# Substitutions in a minibinder against UPF0102 protein Anamo_0249

The starting design is an 84-residue minibinder that rests its second and third helices against UPF0102 protein Anamo_0249, from Synergistota. All structures and binding changes described here are computed predictions, not laboratory measurements.

Target sequence: MGEMSRKDIGNWGEDVASSIVSQMGYRILKRNATFRRGELDIVALDDDELVIVEVRVRSRCDVQSPIESVGPRKIKSLIRAGRALVEQLEWEGPWRIDILGITLKPEDVGGYGWEYVKNITLGMM

Starting binder: GIVEQHRSYLAQMRALLAEMKAALGAKNLPAGKDVLERSAMLAFEAVEYSNKNPDPDADGILRETRKPLRQIKRLLRAYRRANQ

The predicted pose of the binder on its target:
Amino acid sequence: MGEMSRKDIGNWGEDVASSIVSQMGYRILKRNATFRRGELDIVALDDDELVIVEVRVRSRCDVQSPIESVGPRKIKSLIRAGRALVEQLEWEGPWRIDILGITLKPEDVGGYGWEYVKNITLGMM
Amino acid sequence: GIVEQHRSYLAQMRALLAEMKAALGAKNLPAGKDVLERSAMLAFEAVEYSNKNPDPDADGILRETRKPLRQIKRLLRAYRRANQ
């Protein structure tokens, strides 16, 4: 097992995240979307609801789970970026922000765990 | 050019609106859902293109592209409410 670059880890985590989001039945609209107020990891549709999925990847050596690493300032930043996206699209429907946490398990062949927190914005619609 | 590309996005979105009307007229909800998804993807593409290629002459065309998207969404929501 050689050392993986940050780019290789990032690319793998994004592919895993996309697979998980698709398995939930969401239609992915865009990955790594760049807008005026920042970058969004995954933008998807859950039926007619616009979903922004923040993806956090951690190794098993991290003290915090991926979900625990999302603090109040990051939540405010995600809300700001999400509102900017909704305004730019003139989206007139429900939207929310979810967090997908992925924990790498390198000692397992292709192993990882994941957890999902739905709607961290408490119904901003 | 940039303006021509935005006219293409607008034309494509108007075609998607026509597809939505046809899908709902045929009572084909899966087709309607597919049209909504494709229209949202097109809207994202248009916004990303505008951000990478800013041109004030295209801003009005981009704004016009959002109008058929809103109608697509409203038609599907109205159809669903009427068929609950």
């Amino acid at each position: 097992m050689g050392e993986m670059s940050r780019k290789d880890i990032g690319n793998w985590g994004e592919d895993v995240a996309s697979s998980i989001v698709s398995q939930m039945g969401y239609r992915i609209l865009k990955r790594n979307a760049t807008f005026r107020r920042g970058e969004l990891d995954i933008v998807a549709l859950d039926d007619d609801e616009l979903v922004i999925v923040e993806v956090r990847v951690r190794s098993r050596c991290d003290v915090q789970s991926p979900i625990e690493s999302v603090g109040p300032r990051k939540i405010k930043s995600l809300i700001r970026a999400g509102r900017a996206l909704v305004e730019q699209l003139e989206w007139e429907g429900p939207w929310r922000i979810d967090i997908l946490g992925i924990t790498l398990k390198p000692e397992d062949v292709g192993g990882y765990g994941w957890e999902y927190v739905k709607n961290i914005t408490l119904g901003m619609m | 050019g940039i303006v021509e590309q935005h006219r293409s996005y607008l034309a494509q979105m108007r075609a998607l609106l026509a597809e939505m009307k046809a899908a709902l007229g045929a009572k084909n909800l899966p087709a309607g859902k597919d049209v909504l998804e494709r229209s949202a993807m097109l809207a994202f593409e248009a916004v990303e293109y505008s951000n990478k290629n800013p041109d004030p002459d295209a801003d009005g065309i981009l704004r016009e592209t959002r109008k058929p998207l809103r109608q697509i969404k409203r038609l599907l929501r109205a159809y669903r409410r009427a068929n609950q």

Helix 2 supplies most of the nonpolar contact. Binder Leu36 lies against target Leu45 and Asp48, Ala40 and Met41 cover target Leu29, and Phe44 sits among target Leu29, Phe35, Val43, Leu85 and Leu89. Binder Val47 touches target Phe35 and Gln88, and Asn51 hydrogen-bonds to that glutamine. Binder Glu37 and Glu48 form salt bridges with target Arg27 and Lys30, respectively.

Helix 3 faces acidic loops. Binder Arg66, Arg70 and Arg74 engage the target loop carrying Glu90 and Glu92, while Lys73 lies against target Trp91. Further along, binder Arg77 pairs with target Asp48, and Arg80 with target Asp47.

Each round makes one substitution in the parent, meaning the best design so far, and is judged against it.

1. With Met41→Ile in place, the binder plausibly binds the target worse. In the parent, Met41 rests on target Leu29, but the variant cannot be placed reliably on the target. Isoleucine is also hydrophobic, so its shorter reach or branched shape may be the difficulty. Met41 stays.

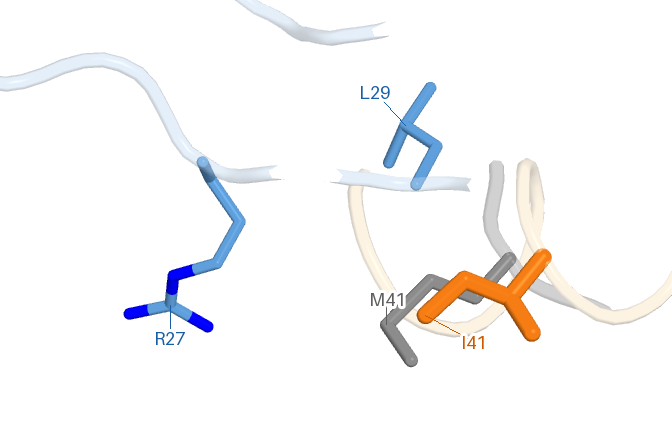
Met41→Ile beside target Arg27 and Leu29, with the old side chain in gray, the new one in orange and target residues in blue. Here and below, any dashes link polar atoms that lie close in one sampled model; some don't hold up in repeat predictions, and the text doesn't count them.

2. Introducing Arg80→Lys is expected to leave binding intact. Lysine makes the same salt bridge to target Asp47 as arginine, which suggests that a positive charge on a long side chain is enough here. A tie does not replace the parent, so Arg80 is kept.

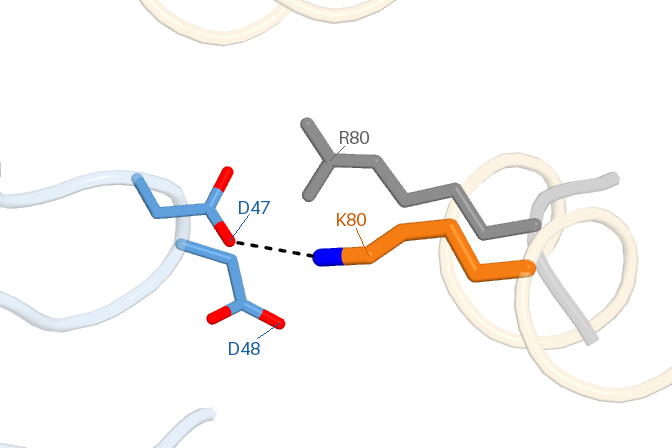
Arg80→Lys with target Asp47 and Asp48.

3. Against the parent, Glu48→Trp likely loses on predicted binding. Glu48 lies along target Lys30 and pairs with its charge, whereas the tryptophan variant has no dependable bound arrangement. Both the lost charge and the added bulk could contribute, and the substitution is dropped.

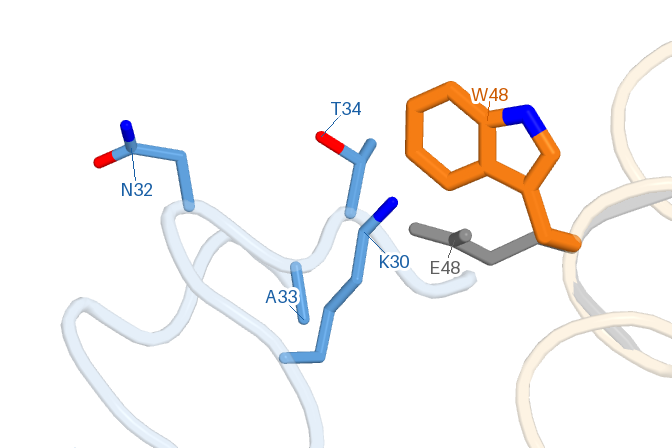
Glu48→Trp, with the variant laid onto the parent's pose, near target Lys30, Asn32, Ala33 and Thr34.

4. Arg80→Ser, compared with the parent, is predicted to reduce affinity. The variant's position on the target is uncertain, but a short, neutral serine cannot replace the salt bridge to target Asp47. Read alongside round 2, this points to charge and reach as the useful features of Arg80, which remains.

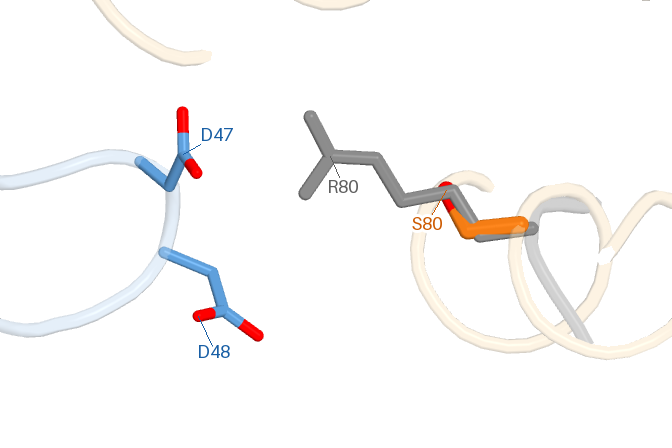
Arg80→Ser next to target Asp47 and Asp48.

5. The computed verdict on Phe44→Asn is reduced binding. Phe44 occupies the hydrophobic patch where target Leu29, Phe35 and Val43, on strands, meet Leu85 and Leu89, on a helix. No convincing complex emerges with asparagine, whose small polar amide is probably a poor cover for that surface. The parent is unchanged.

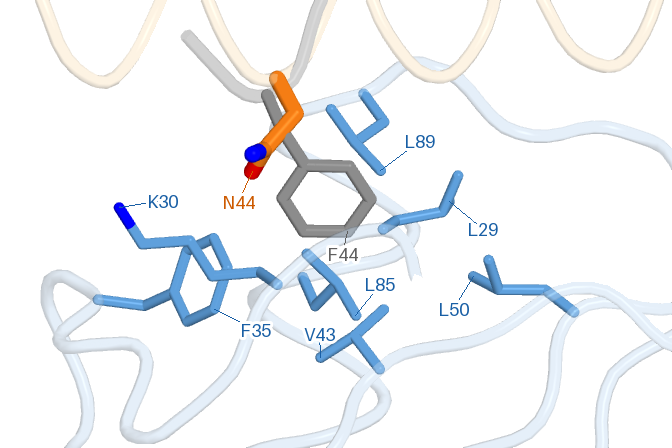
Phe44→Asn among target residues including Leu29, Phe35, Val43, Leu85 and Leu89.

6. With Arg66→His in place, the binder is modelled to bind about as well as the parent. Arg66 hydrogen-bonds to the backbone of target Gln88 and lies against Glu90, forming a salt bridge. Histidine loses the bridge but keeps the other contacts, and it adds packing and a backbone hydrogen bond at target Leu89. These changes may offset each other. Arg66 stays in the parent.

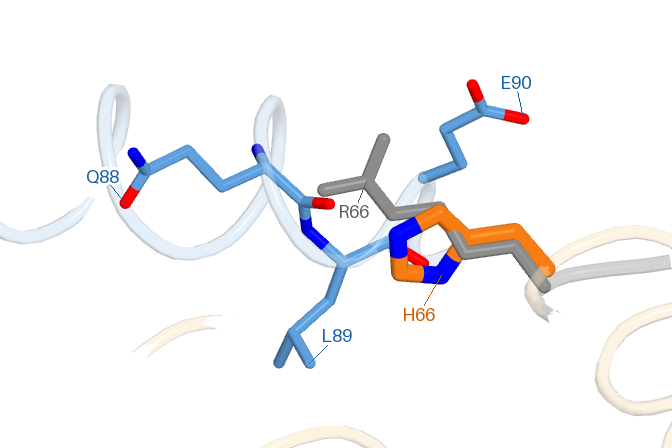
Arg66→His alongside target Gln88, Leu89 and Glu90.

7. Introducing Met41→Asn is expected to lower binding. Methionine offers target Leu29 a flexible, nonpolar surface, and asparagine is both shorter and polar. That mismatch is a reasonable explanation, although the variant's placement is too uncertain to show its contacts. It is not carried forward.

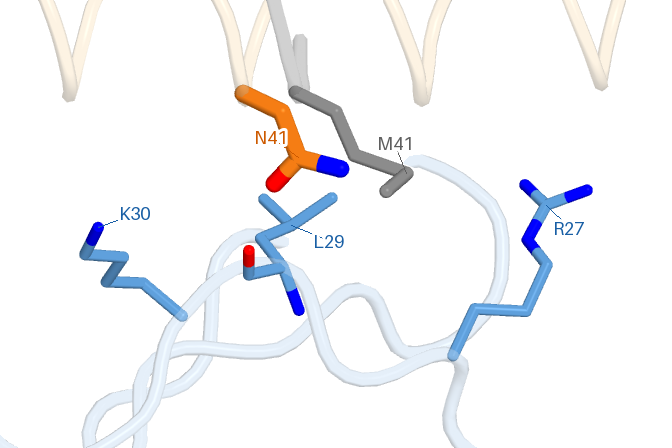
Met41→Asn with target Arg27, Leu29 and Lys30.

8. Against the parent, Arg70→Met likely loses on modelled binding. Arg70 forms salt bridges with target Glu90 and Glu92 and also rests against Glu92. Methionine retains much of the length without the charge, and the variant finds no well-defined position. Packing alone seems insufficient beside this acidic loop, and Arg70 is retained.

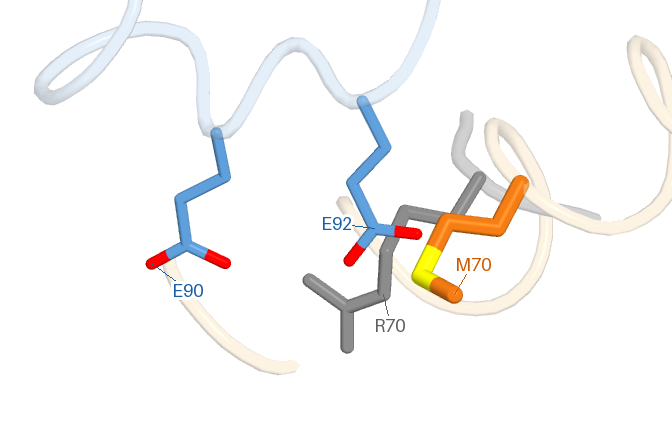
Arg70→Met facing target Glu90 and Glu92.

9. Phe44→Tyr is predicted to reduce affinity relative to the parent. The only addition is a hydroxyl on the ring that contacts target Phe35, Leu85 and their nonpolar neighbours, yet the complex is no longer modelled reliably. The hydroxyl may crowd the site or be buried without a hydrogen-bond partner. The variant is set aside.

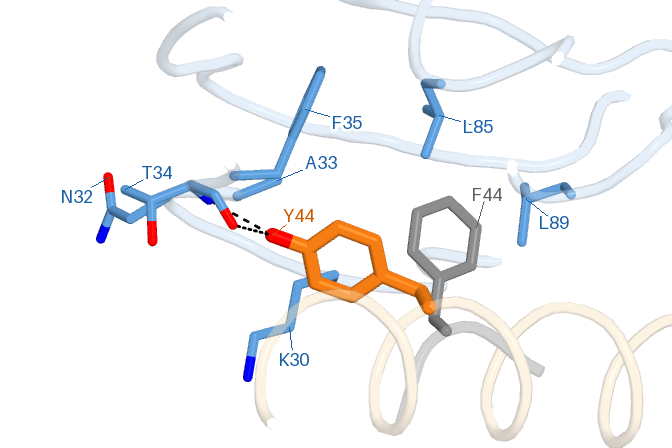
Phe44→Tyr near target residues including Lys30, Ala33, Phe35, Leu85 and Leu89.

10. The predicted verdict on Arg74→Gly is reduced binding. Arg74 pairs with target Glu92, and without that side chain the binder has no clear placement. Glycine also tends to destabilize helices, so the cost could come from a looser helix 3 as well as the missing charge. Arg74 stays.

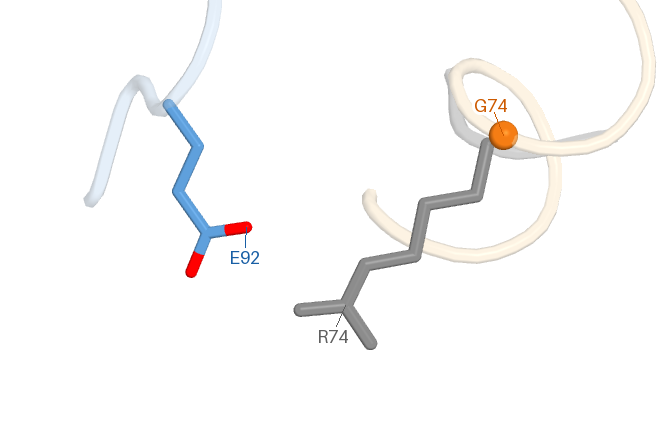
Arg74→Gly opposite target Glu92.

11. With Arg70→His in place, the binder is expected to bind less well. No trustworthy structure shows what replaces the arginine's salt bridges to target Glu90 and Glu92. Histidine is shorter and mostly uncharged at neutral pH, so this result, like that for methionine, suggests a need for a long, positive side chain. The parent stands.

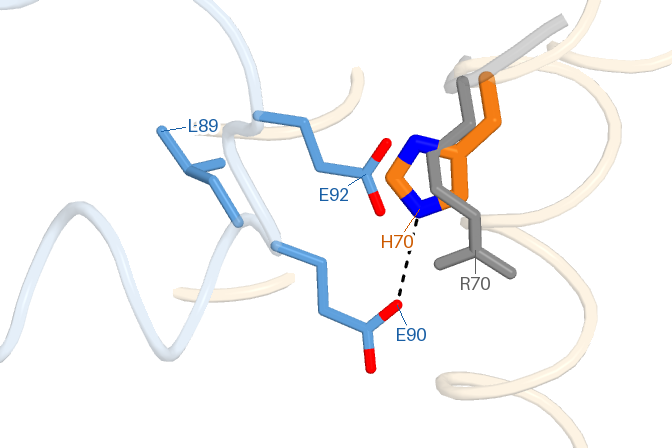
Arg70→His with target Leu89, Glu90 and Glu92.

12. Introducing Arg66→Asn lowers predicted binding. The parent's arginine reaches both the backbone of target Gln88 and the charge of Glu90, while the variant's contacts are unresolved. Asparagine can donate hydrogen bonds, but it may lack both the reach of arginine and the ring surface that lets histidine compensate. It is not adopted.

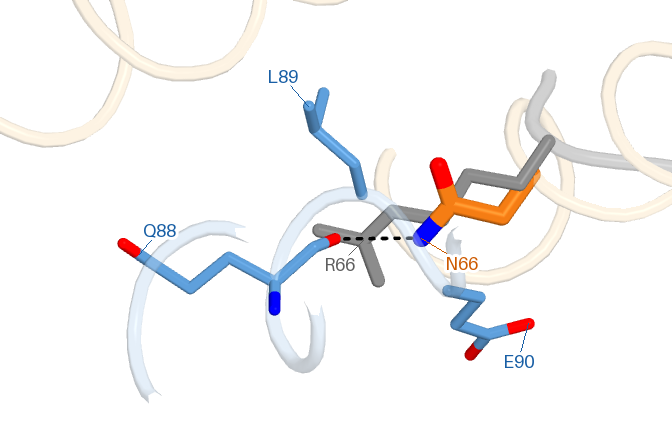
Arg66→Asn beside target Gln88, Leu89 and Glu90.

13. Against the parent, Glu37→Ala likely wins on predicted binding. Glu37 touches target Leu45 and Arg27 and forms a salt bridge with the latter; alanine keeps only the packing against Arg27. Elsewhere, binder Met41 gains contact with target Arg27, and binder Val47 loses contact with target Phe35. A small, helix-favoring residue may let helix 2 settle in a way that outweighs the lost bridge. This variant becomes the parent.

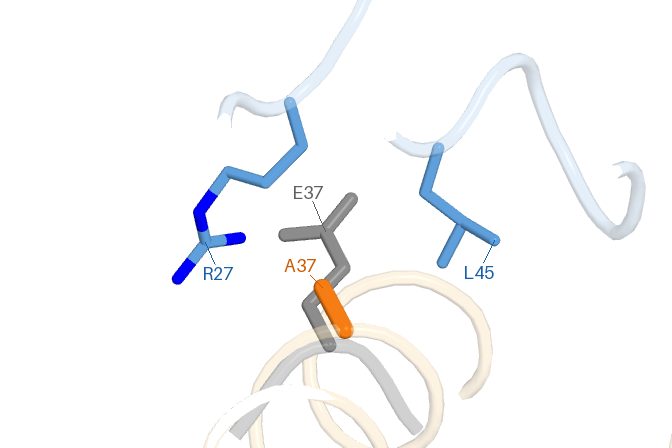
Glu37→Ala with target Arg27 and Leu45.

14. Arg66→Lys, compared with the new parent, is predicted to enhance affinity. Lysine preserves the hydrogen bond to the backbone of target Gln88, along with the packing and salt bridge at Glu90. Further along the helix, binder Arg77 loses its bridge to target Asp48. These contacts do not explain the gain. Lys66 is carried forward with Ala37.

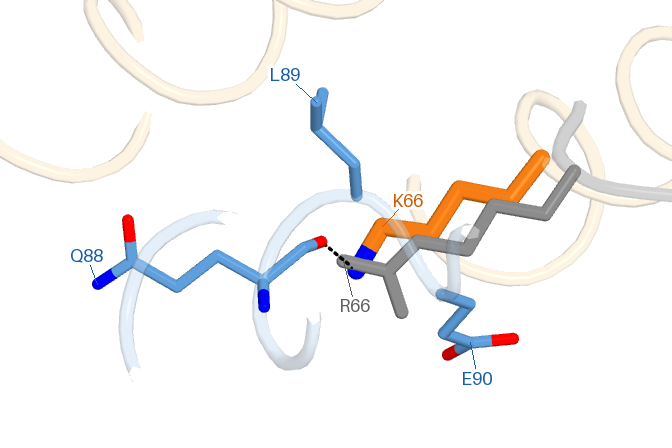
Arg66→Lys next to target Gln88, Leu89 and Glu90.

15. The computed verdict on Lys66→Thr is greatly reduced binding. Threonine touches target Leu89 but gives up the backbone hydrogen bond to Gln88 and the interactions with Glu90. Lysine, arginine and histidine all make that hydrogen bond, so threonine is probably too short to serve here, and its branching may also suit the helix poorly. Lys66 remains.

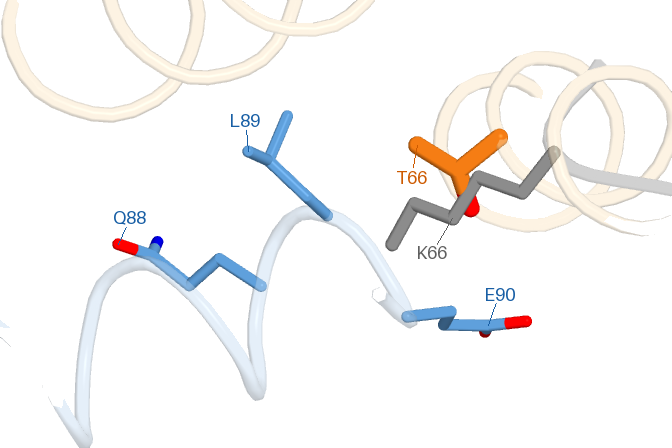
Lys66→Thr with target Gln88, Leu89 and Glu90.

16. With Leu36→Met in place, the binder is predicted to bind far worse. Leu36 fits against target Leu45 and Asp48, whereas the methionine variant yields no reliable bound structure. Leucine's compact, branched end may fit better than a flexible chain, but the contacts do not account for so large a loss from so mild a substitution. Leu36 is kept.

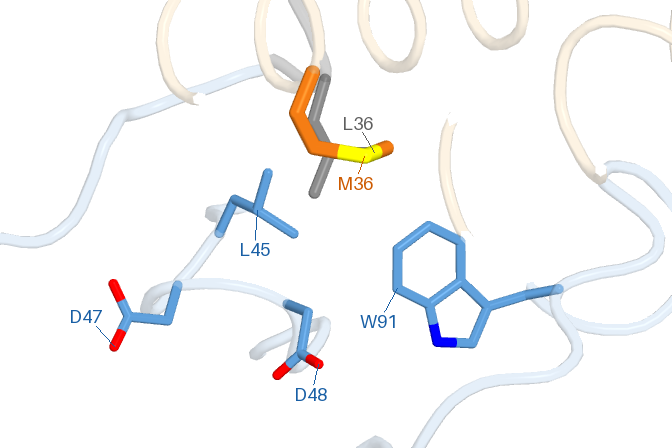
Leu36→Met among target Leu45, Asp47, Asp48 and Trp91.

17. Against the parent, Phe44→Ile likely wins on modelled binding, and by a wide margin. In this parent, Phe44 contacts target Lys30, Ala33, Phe35, Val43 and Leu85. Isoleucine instead sits against Leu29, Lys30 and Leu89, and binder Glu48 gains a hydrogen bond to the backbone of target Thr34. Taken with the asparagine and tyrosine results, this suggests that the site prefers a nonpolar side chain less bulky than an aromatic ring. Ile44 joins the parent.

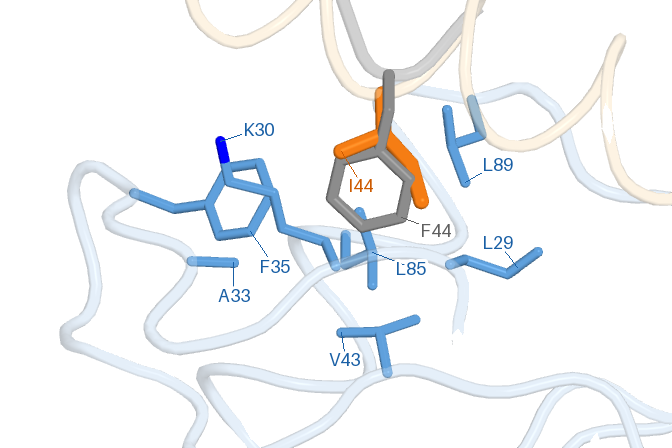
Phe44→Ile amid target Leu29, Lys30, Ala33, Phe35, Val43, Leu85 and Leu89.

18. Met41→Tyr, compared with the parent, is predicted to reduce affinity. Methionine now spans target Arg27 and Leu29; tyrosine keeps Leu29 but exchanges Arg27 for Lys30. Since isoleucine and asparagine also fare worse, a slender, flexible, nonpolar chain appears to suit this strand surface. Met41 is retained.

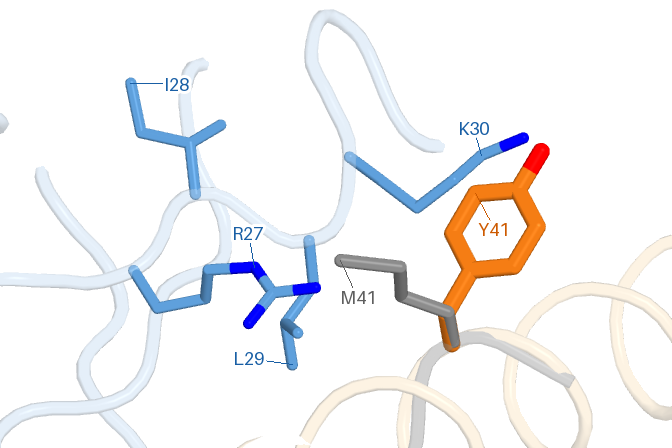
Met41→Tyr along target Arg27, Ile28, Leu29 and Lys30.

19. The predicted verdict on Arg77→Lys is essentially unchanged binding. In this parent, Arg77 only grazes target Asp48, Glu92, Gly93 and Pro94, and lysine makes no persistent contact with the target. There is probably little interaction here for the substitution to disturb, and the parent keeps Arg77.

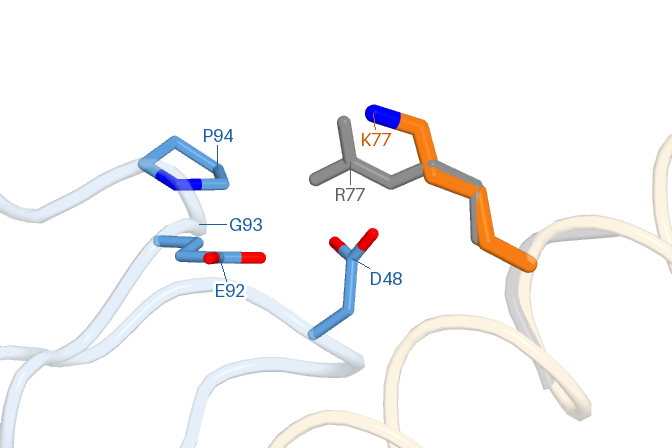
Arg77→Lys near target Asp48, Glu92, Gly93 and Pro94.

The highest-ranked design in the series carries Glu37→Ala + Phe44→Ile + Arg66→Lys. It is predicted to bind far better than the starting design, and its interface is modelled with confidence.

Final binder: GIVEQHRSYLAQMRALLAEMKAALGAKNLPAGKDVLARSAMLAIEAVEYSNKNPDPDADGILRETKKPLRQIKRLLRAYRRANQ

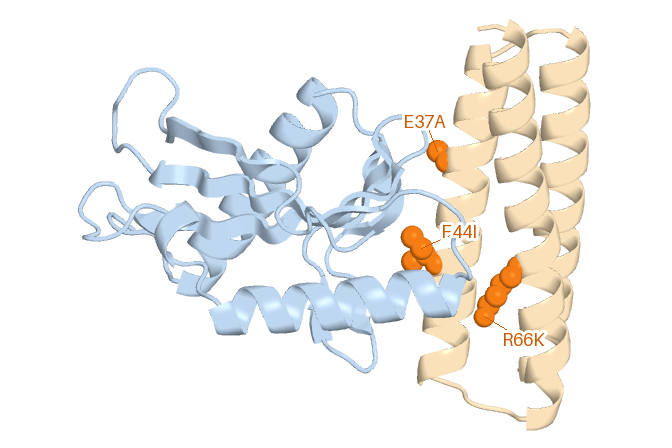
The whole final complex, with the target in pale blue, the binder in pale orange and the side chains that differ from the start as orange spheres.

On helix 2, the predictions favor closely fitting nonpolar side chains: Leu36 against target Leu45, a small Ala37 beside target Arg27, Met41 across target Arg27 and Leu29, and Ile44 against target Leu29, Lys30 and Leu89. Glutamate is favored over tryptophan at binder position 48, where it pairs with target Lys30 and reaches the Thr34 backbone. The final model also has salt bridges from binder Lys33 to target Asp47 and from binder Asp34 to target Arg27, though no round tests these or the contacts of binder Ala40, Val47, Asn51 and Lys73.

On helix 3, the predictions favor long, positive side chains facing the target's acidic loops. Lysine does best among the residues tried at position 66, linking the target's Gln88 backbone and Glu90. Arginines at 70 and 74 suit the target's Glu90 and Glu92 loop, and either arginine or lysine serves at 80, opposite target Asp47. Position 77 also accepts either and appears peripheral.

The predictions argue against short polar residues at binder position 66, loss of positive charge at 70, 74 or 80, and polar groups or aromatic bulk at 44. They also caution against treating hydrophobic residues as interchangeable, since even methionine for leucine at 36, or isoleucine for methionine at 41, is expected to weaken binding.